Biochemist: A helical glutamine sits amid this site on a cystatin domain-containing protein from the mayfly Cloeon dipterum, and our binder is a nanobody.

The target sequence is MSRVVCGGAAPARDASDEVQNVCDQVKPRVEQILGASLTQYRALKYRPQTVAGINYFVKVDTGNGNFLHLRIYKNLKGEVELSGLQEGKTELEEIEYFERHLNFD

The starting nanobody is EVQLVESGGGLVQAGGSLRLSCAASGFTKGIYKMYWYRQAPGKEREWVAAIERGGRTKYADSVKGRFTISRDNSKNTVYLQMNSLKPEDTAVYYCNVIAEVSRGLYRAYWGQGTQVTVSS

How do they meet?

Structural biologist: That glutamine is the target's Gln25, numbering each chain sequentially. The nanobody's CDR3 loop covers it and reaches a neighboring strand, while framework residues meet target Asp17, Glu18 and Asn21. Every structure here is predicted, and every binding outcome is inferred without measurement.

Biochemist: What do Lys58Asn in CDR2 and Arg107Lys in CDR3 do together?

Structural biologist: Predicted affinity is higher, and this design becomes the running best. Asn58 gives up a hydrogen bond to the backbone of target Thr39, but also removes a positive charge near target Lys27. Arg107 only grazed the target, whereas Lys107 hydrogen-bonds to the backbone of its Lys77. Either mutation could be responsible.

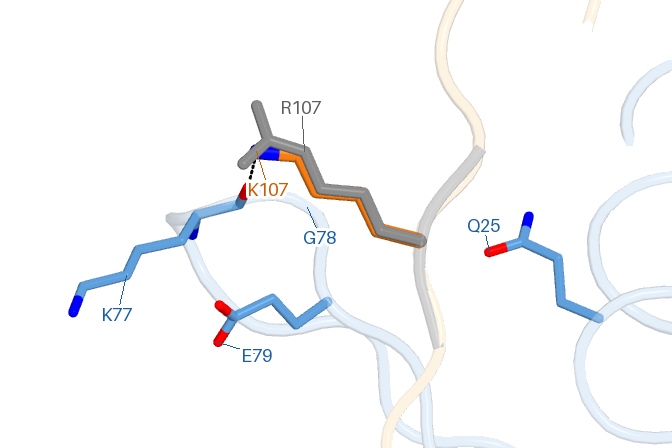
Arg107Lys near target Gln25, Lys77, Gly78 and Glu79, with the old side chain gray, the new one orange and target residues blue. Only one of the repeated predictions is pictured each time, with dashes for its possible hydrogen bonds; the text goes by what most predictions agree on, which may be fewer bonds.

Biochemist: And Tyr106Glu, in CDR3?

Structural biologist: This design is expected to be a far weaker binder. Tyr106 lies against target Gln25 and Pro28, and pairs its backbone with that of target Val80. With glutamate, no reliable pose emerges. A small charged group probably cannot replace the ring's broad surface.

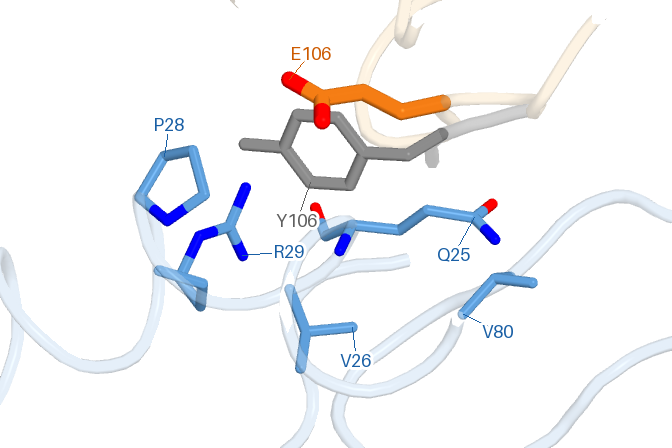
Tyr106Glu laid onto the earlier design's pose, with target Gln25, Val26, Pro28, Arg29 and Val80.

Biochemist: How about Arg56His in CDR2 with Arg103Tyr in CDR3?

Structural biologist: Predicted affinity is essentially unchanged, so neither is kept. His56 removes another positive charge near target Lys27. Tyr103 rests against target Phe104 and Asp105, which arginine only brushed, and hydrogen-bonds to target Gln32. These apparent gains bring no net benefit.

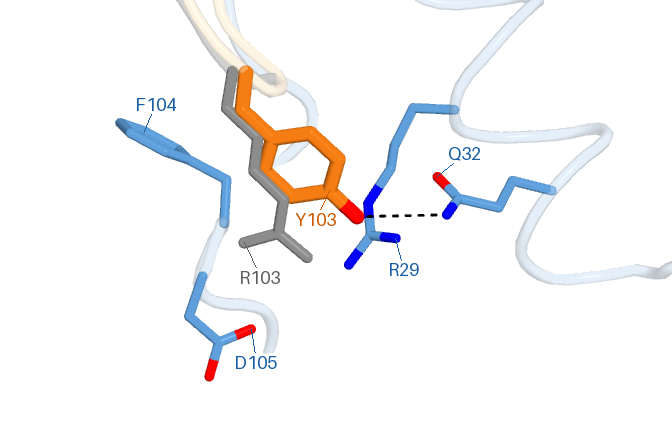
Arg103Tyr with target Arg29, Gln32, Phe104 and Asp105.

Biochemist: Suppose CDR3 takes Asn96Arg and Leu105Phe.

Structural biologist: The pair is computed to be highly unfavorable. Asn96 hydrogen-bonded to target Asn21, and Leu105 leaned on target Glu79; now the nanobody cannot be placed with confidence. Both replacements are bulkier and might crowd the interface, but their effects cannot be separated.

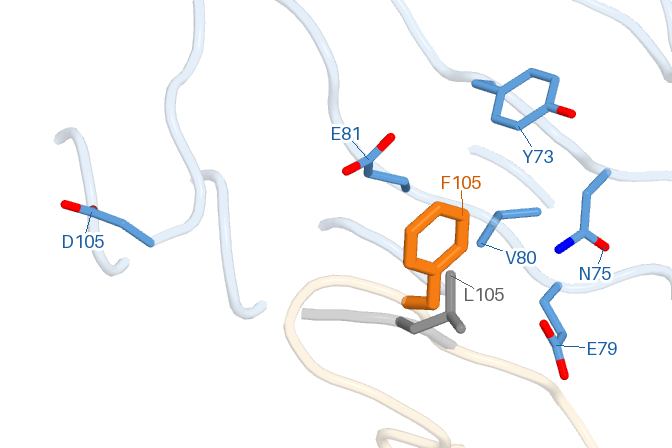
Leu105Phe with target residues including Glu79, Val80 and Glu81.

Biochemist: What happens with Ala108Gly, further along CDR3?

Structural biologist: Predicted affinity is much lower. The backbone hydrogen bond to target Gln25 survives, so the contacts do not explain it. Losing the methyl group may loosen the fit or make the loop too flexible.

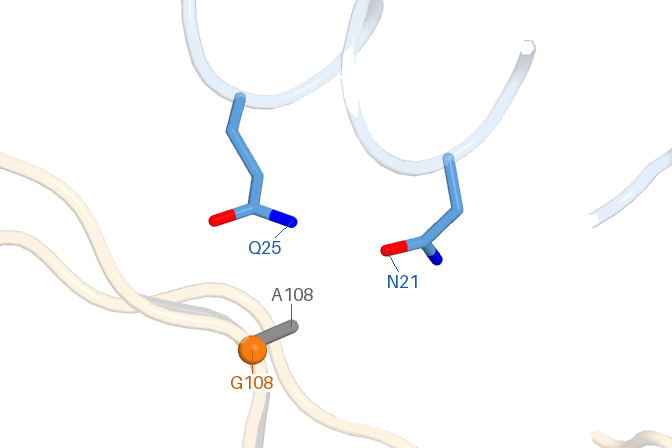
Ala108Gly with target Asn21 and Gln25.

Biochemist: And Ala108Ser?

Structural biologist: That is computed to be neutral, and alanine stays. Serine preserves the backbone bond to target Gln25 and adds a hydrogen bond to target Asn21. The new bond may only repay the cost of taking a hydroxyl out of water.

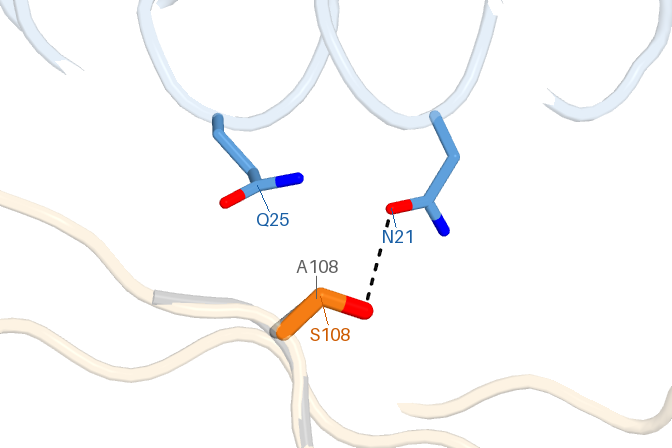
Ala108Ser with target Asn21 and Gln25.

Biochemist: What about Ala108Asn?

Structural biologist: A much weaker binder is expected. Where alanine's backbone bonded to target Gln25, there is now no dependable arrangement to inspect. I infer that this position has room for a hydroxyl but not an amide.

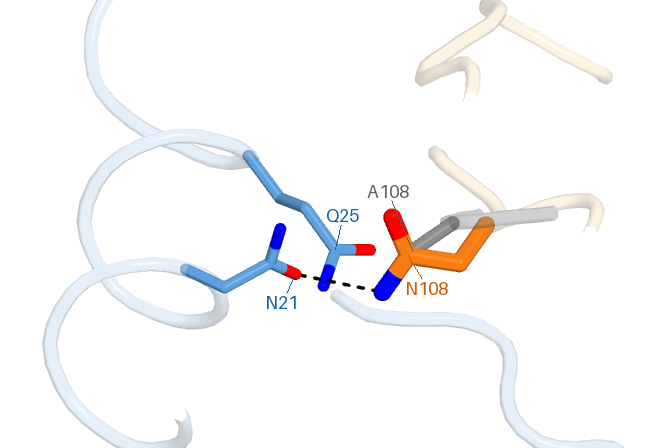
Ala108Asn with target Asn21 and Gln25.

Biochemist: How does Val101Ile in CDR3 fare?

Structural biologist: It is computed to be favorable and joins the running best. Both side chains sit against target Glu79. Isoleucine keeps valine's branching and adds a carbon, which may cover the nonpolar stem of that glutamate more fully.

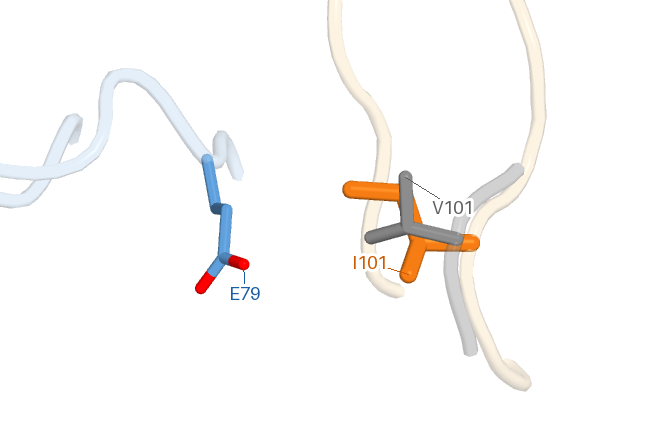
Val101Ile with target Glu79.

Biochemist: And Tyr32His, in CDR1?

Structural biologist: This design is expected to be a stronger binder, so His32 is carried forward. Tyr32 touched target Pro28, while histidine has no persistent contact. Elsewhere, the nanobody's Tyr106 gains contact with target Arg29, and its Tyr35 stops resting against target Asp24. The smaller ring may let the interface settle differently.

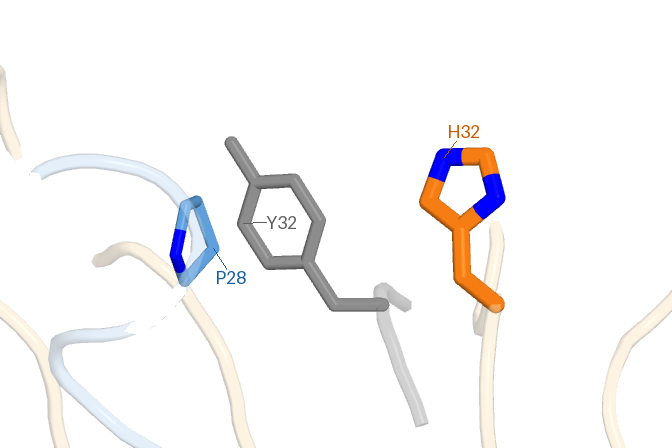
Tyr32His with target Pro28.

Biochemist: What does Asn96Asp do in CDR3?

Structural biologist: Predicted affinity is far lower, although the hydrogen bond to target Asn21 remains. Aspartate has nearly the same shape but carries a negative charge. That is plausibly costly when partly buried against a helix bearing the target's acidic Asp17, Glu18 and Asp24.

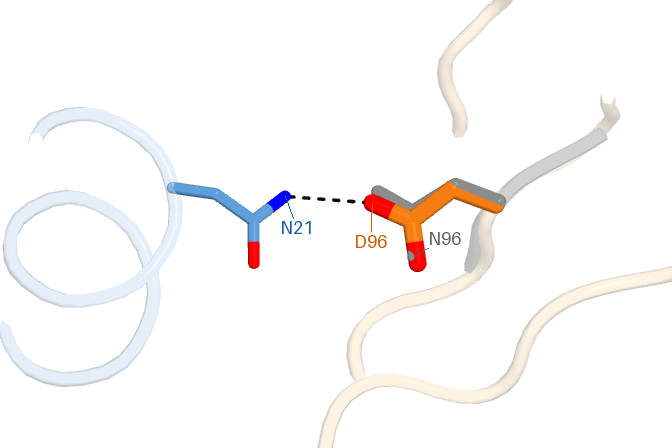
Asn96Asp with target Asn21.

Biochemist: Take Gly54Ser in CDR2 with Ala99Ser in CDR3.

Structural biologist: Predicted affinity stays about level, and both are left behind. Neither position holds a lasting contact before or after. The nanobody's Glu44 picks up a hydrogen bond to target Ser16, and its Arg103 meets target Asp105, without evident benefit.

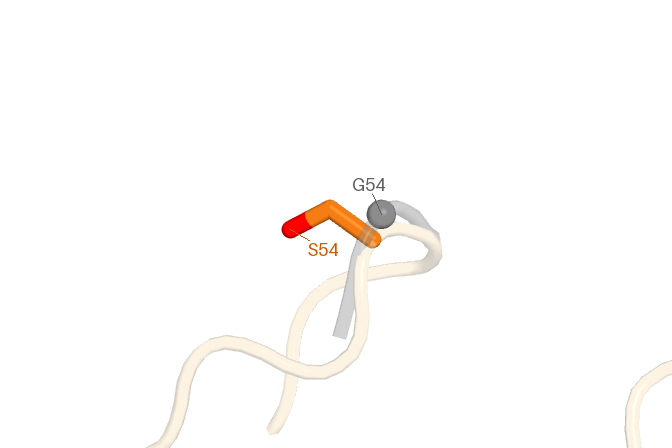
Gly54Ser, with no target residue close enough to be drawn.

Biochemist: What about Ile98Phe and Tyr106Asn, both in CDR3?

Structural biologist: Together they are computed to be strongly unfavorable. Phe98 keeps isoleucine's contacts with target Asp24 and Gln25 and adds Asn21. Asn106 retains the pairing with target Val80 and hydrogen-bonds to the backbone of target Gln25, but loses the ring's contacts with target Val26, Pro28 and Arg29. The nanobody's Ala108 also stops nestling against that glutamine. I suspect the missing ring, though Phe98 may contribute.

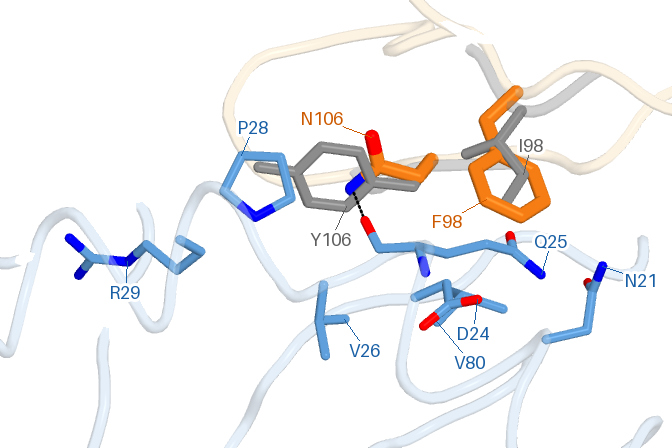
Tyr106Asn and Ile98Phe with target residues including Asp24, Gln25, Pro28 and Val80.

Biochemist: And Tyr106Asp with Ala108Leu?

Structural biologist: Much lower affinity is predicted, with no trustworthy pose. Both original residues lay against target Gln25. One mutation swaps a ring for a short acid and the other adds bulk, so either could disrupt the fit.

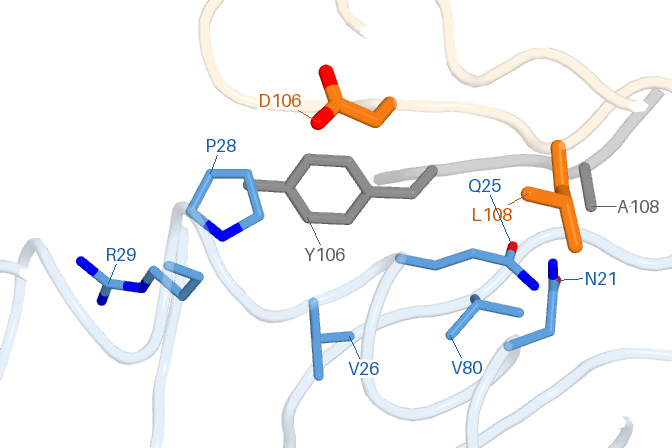
Tyr106Asp and Ala108Leu laid onto the earlier design's pose, with target residues including Gln25, Pro28 and Val80.

Biochemist: What does Ala108Leu do alone?

Structural biologist: It is expected to make a far weaker binder by itself. Alanine fitted against target Gln25, whereas leucine yields no convincing complex. Since the similarly sized asparagine fared likewise, space seems to matter more here than polarity.

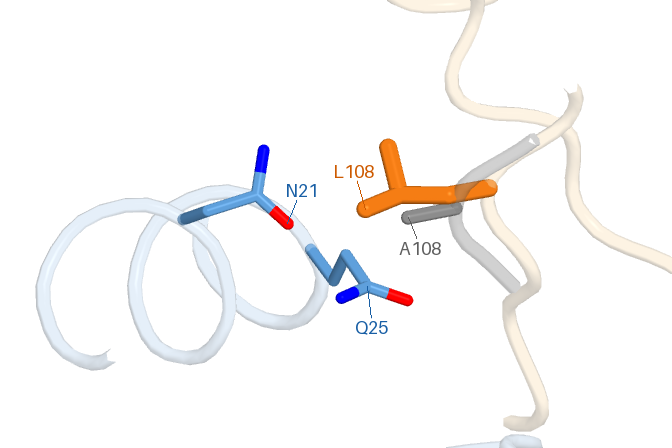
Ala108Leu with target Asn21 and Gln25.

Biochemist: How about Tyr106Arg?

Structural biologist: This mutation is computed to be very unfavorable, and the pose becomes uncertain. Tyrosine spanned target Gln25, Val26, Pro28 and Arg29. Arginine might be repelled by the last of these, but glutamate fared badly too, so losing the aromatic ring is the simpler explanation.

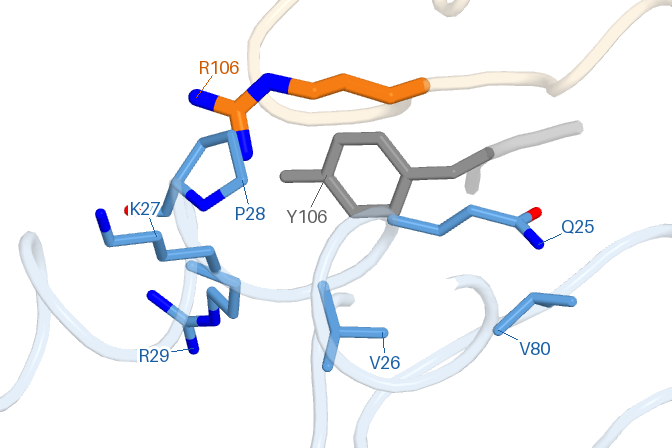
Tyr106Arg laid onto the earlier design's pose, with target residues including Gln25, Val26, Pro28 and Arg29.

Biochemist: And Asn96Tyr?

Structural biologist: Predicted affinity is sharply lower. Tyr96 loses the hydrogen bond to target Asn21 and merely skims that residue and Gln25. The nanobody's His32 gains contact with target Pro28, but its Tyr37 lets go of target Asn21 and its Arg45 loses a salt bridge to target Glu18. The large ring seems to pry the framework off the helix.

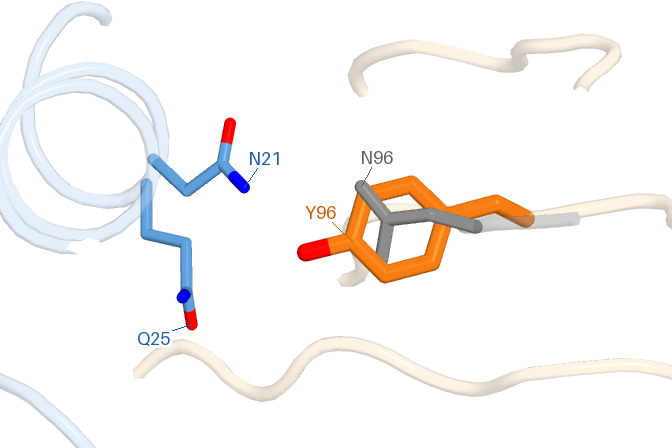
Asn96Tyr with target Asn21 and Gln25.

Biochemist: What happens with Leu105Arg in CDR3?

Structural biologist: Predicted affinity is about the same, so leucine stays. Arginine still leans on target Glu79 and adds salt bridges to it and to target Glu81. Surface salt bridges compete with water and restrain a flexible side chain, which may cancel their benefit.

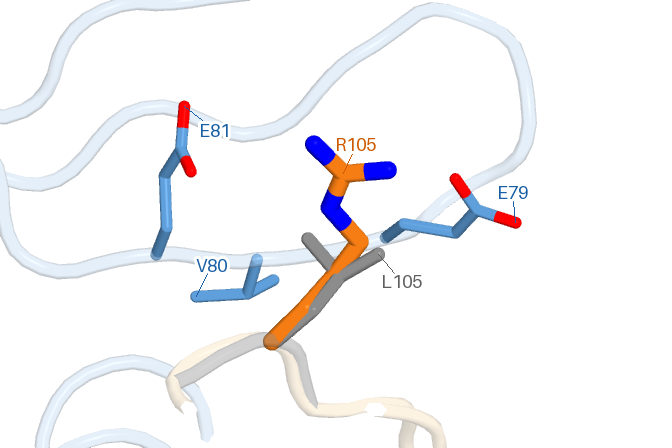
Leu105Arg with target Glu79, Val80 and Glu81.

Biochemist: And its neighbor, Gly104Asn?

Structural biologist: It is computed to be neutral and is not adopted. Glycine made only glancing contact with target Val80 and Glu81, while asparagine rests against target Arg29. This position apparently has room for a side chain without needing one.

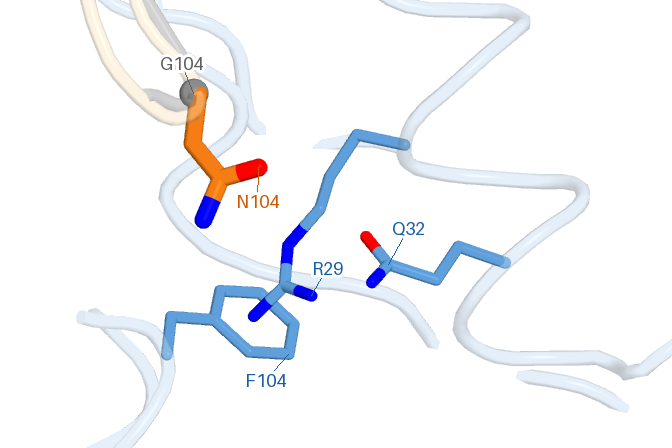
Gly104Asn with target Arg29, Gln32 and Phe104.

Biochemist: Which design comes out best overall?

Structural biologist: The one carrying Tyr32His, Lys58Asn, Val101Ile and Arg107Lys. It is expected to be a much stronger binder than the starting nanobody, and its interface is predicted with confidence.

Its sequence is EVQLVESGGGLVQAGGSLRLSCAASGFTKGIHKMYWYRQAPGKEREWVAAIERGGRTNYADSVKGRFTISRDNSKNTVYLQMNSLKPEDTAVYYCNVIAEISRGLYKAYWGQGTQVTVSS

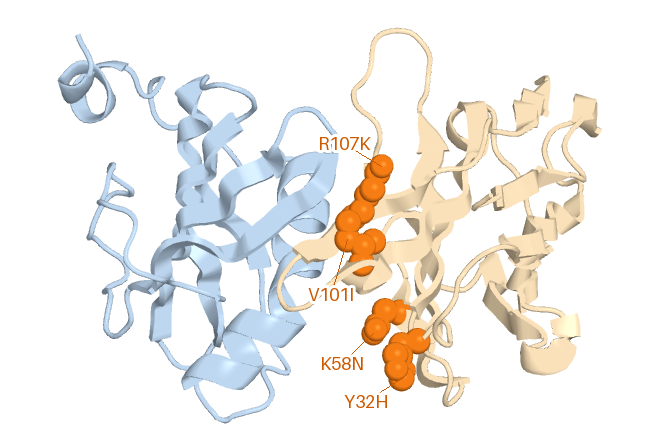
The whole final complex, with the target pale blue, the nanobody pale orange and side chains that differ from the start as orange spheres.

Biochemist: So what does this target want from a binder?

Structural biologist: The predictions favor a close fit around the target's Asn21 and Gln25. On the nanobody, that means tyrosine at 106, covering the helix while its backbone pairs with target Val80; alanine or serine at 108; and neutral, compact asparagine at 96. Ile98 lies across target Asp24 and Gln25, though it is never varied alone. The framework's Tyr37, Arg45 and Trp47 hold target Asn21, Glu18 and Asp17, respectively.

Toward the strand, the predictions prefer isoleucine to valine at 101 and accept leucine or arginine at 105, both positions facing target Glu79. They also favor histidine at 32 and, as a pair, Asn58 and Lys107.

They argue against trading the ring at 106 for a charge, putting an acid or a large ring at 96, and using glycine or anything as big as asparagine at 108. Extra hydrogen bonds and salt bridges do not in themselves raise predicted affinity.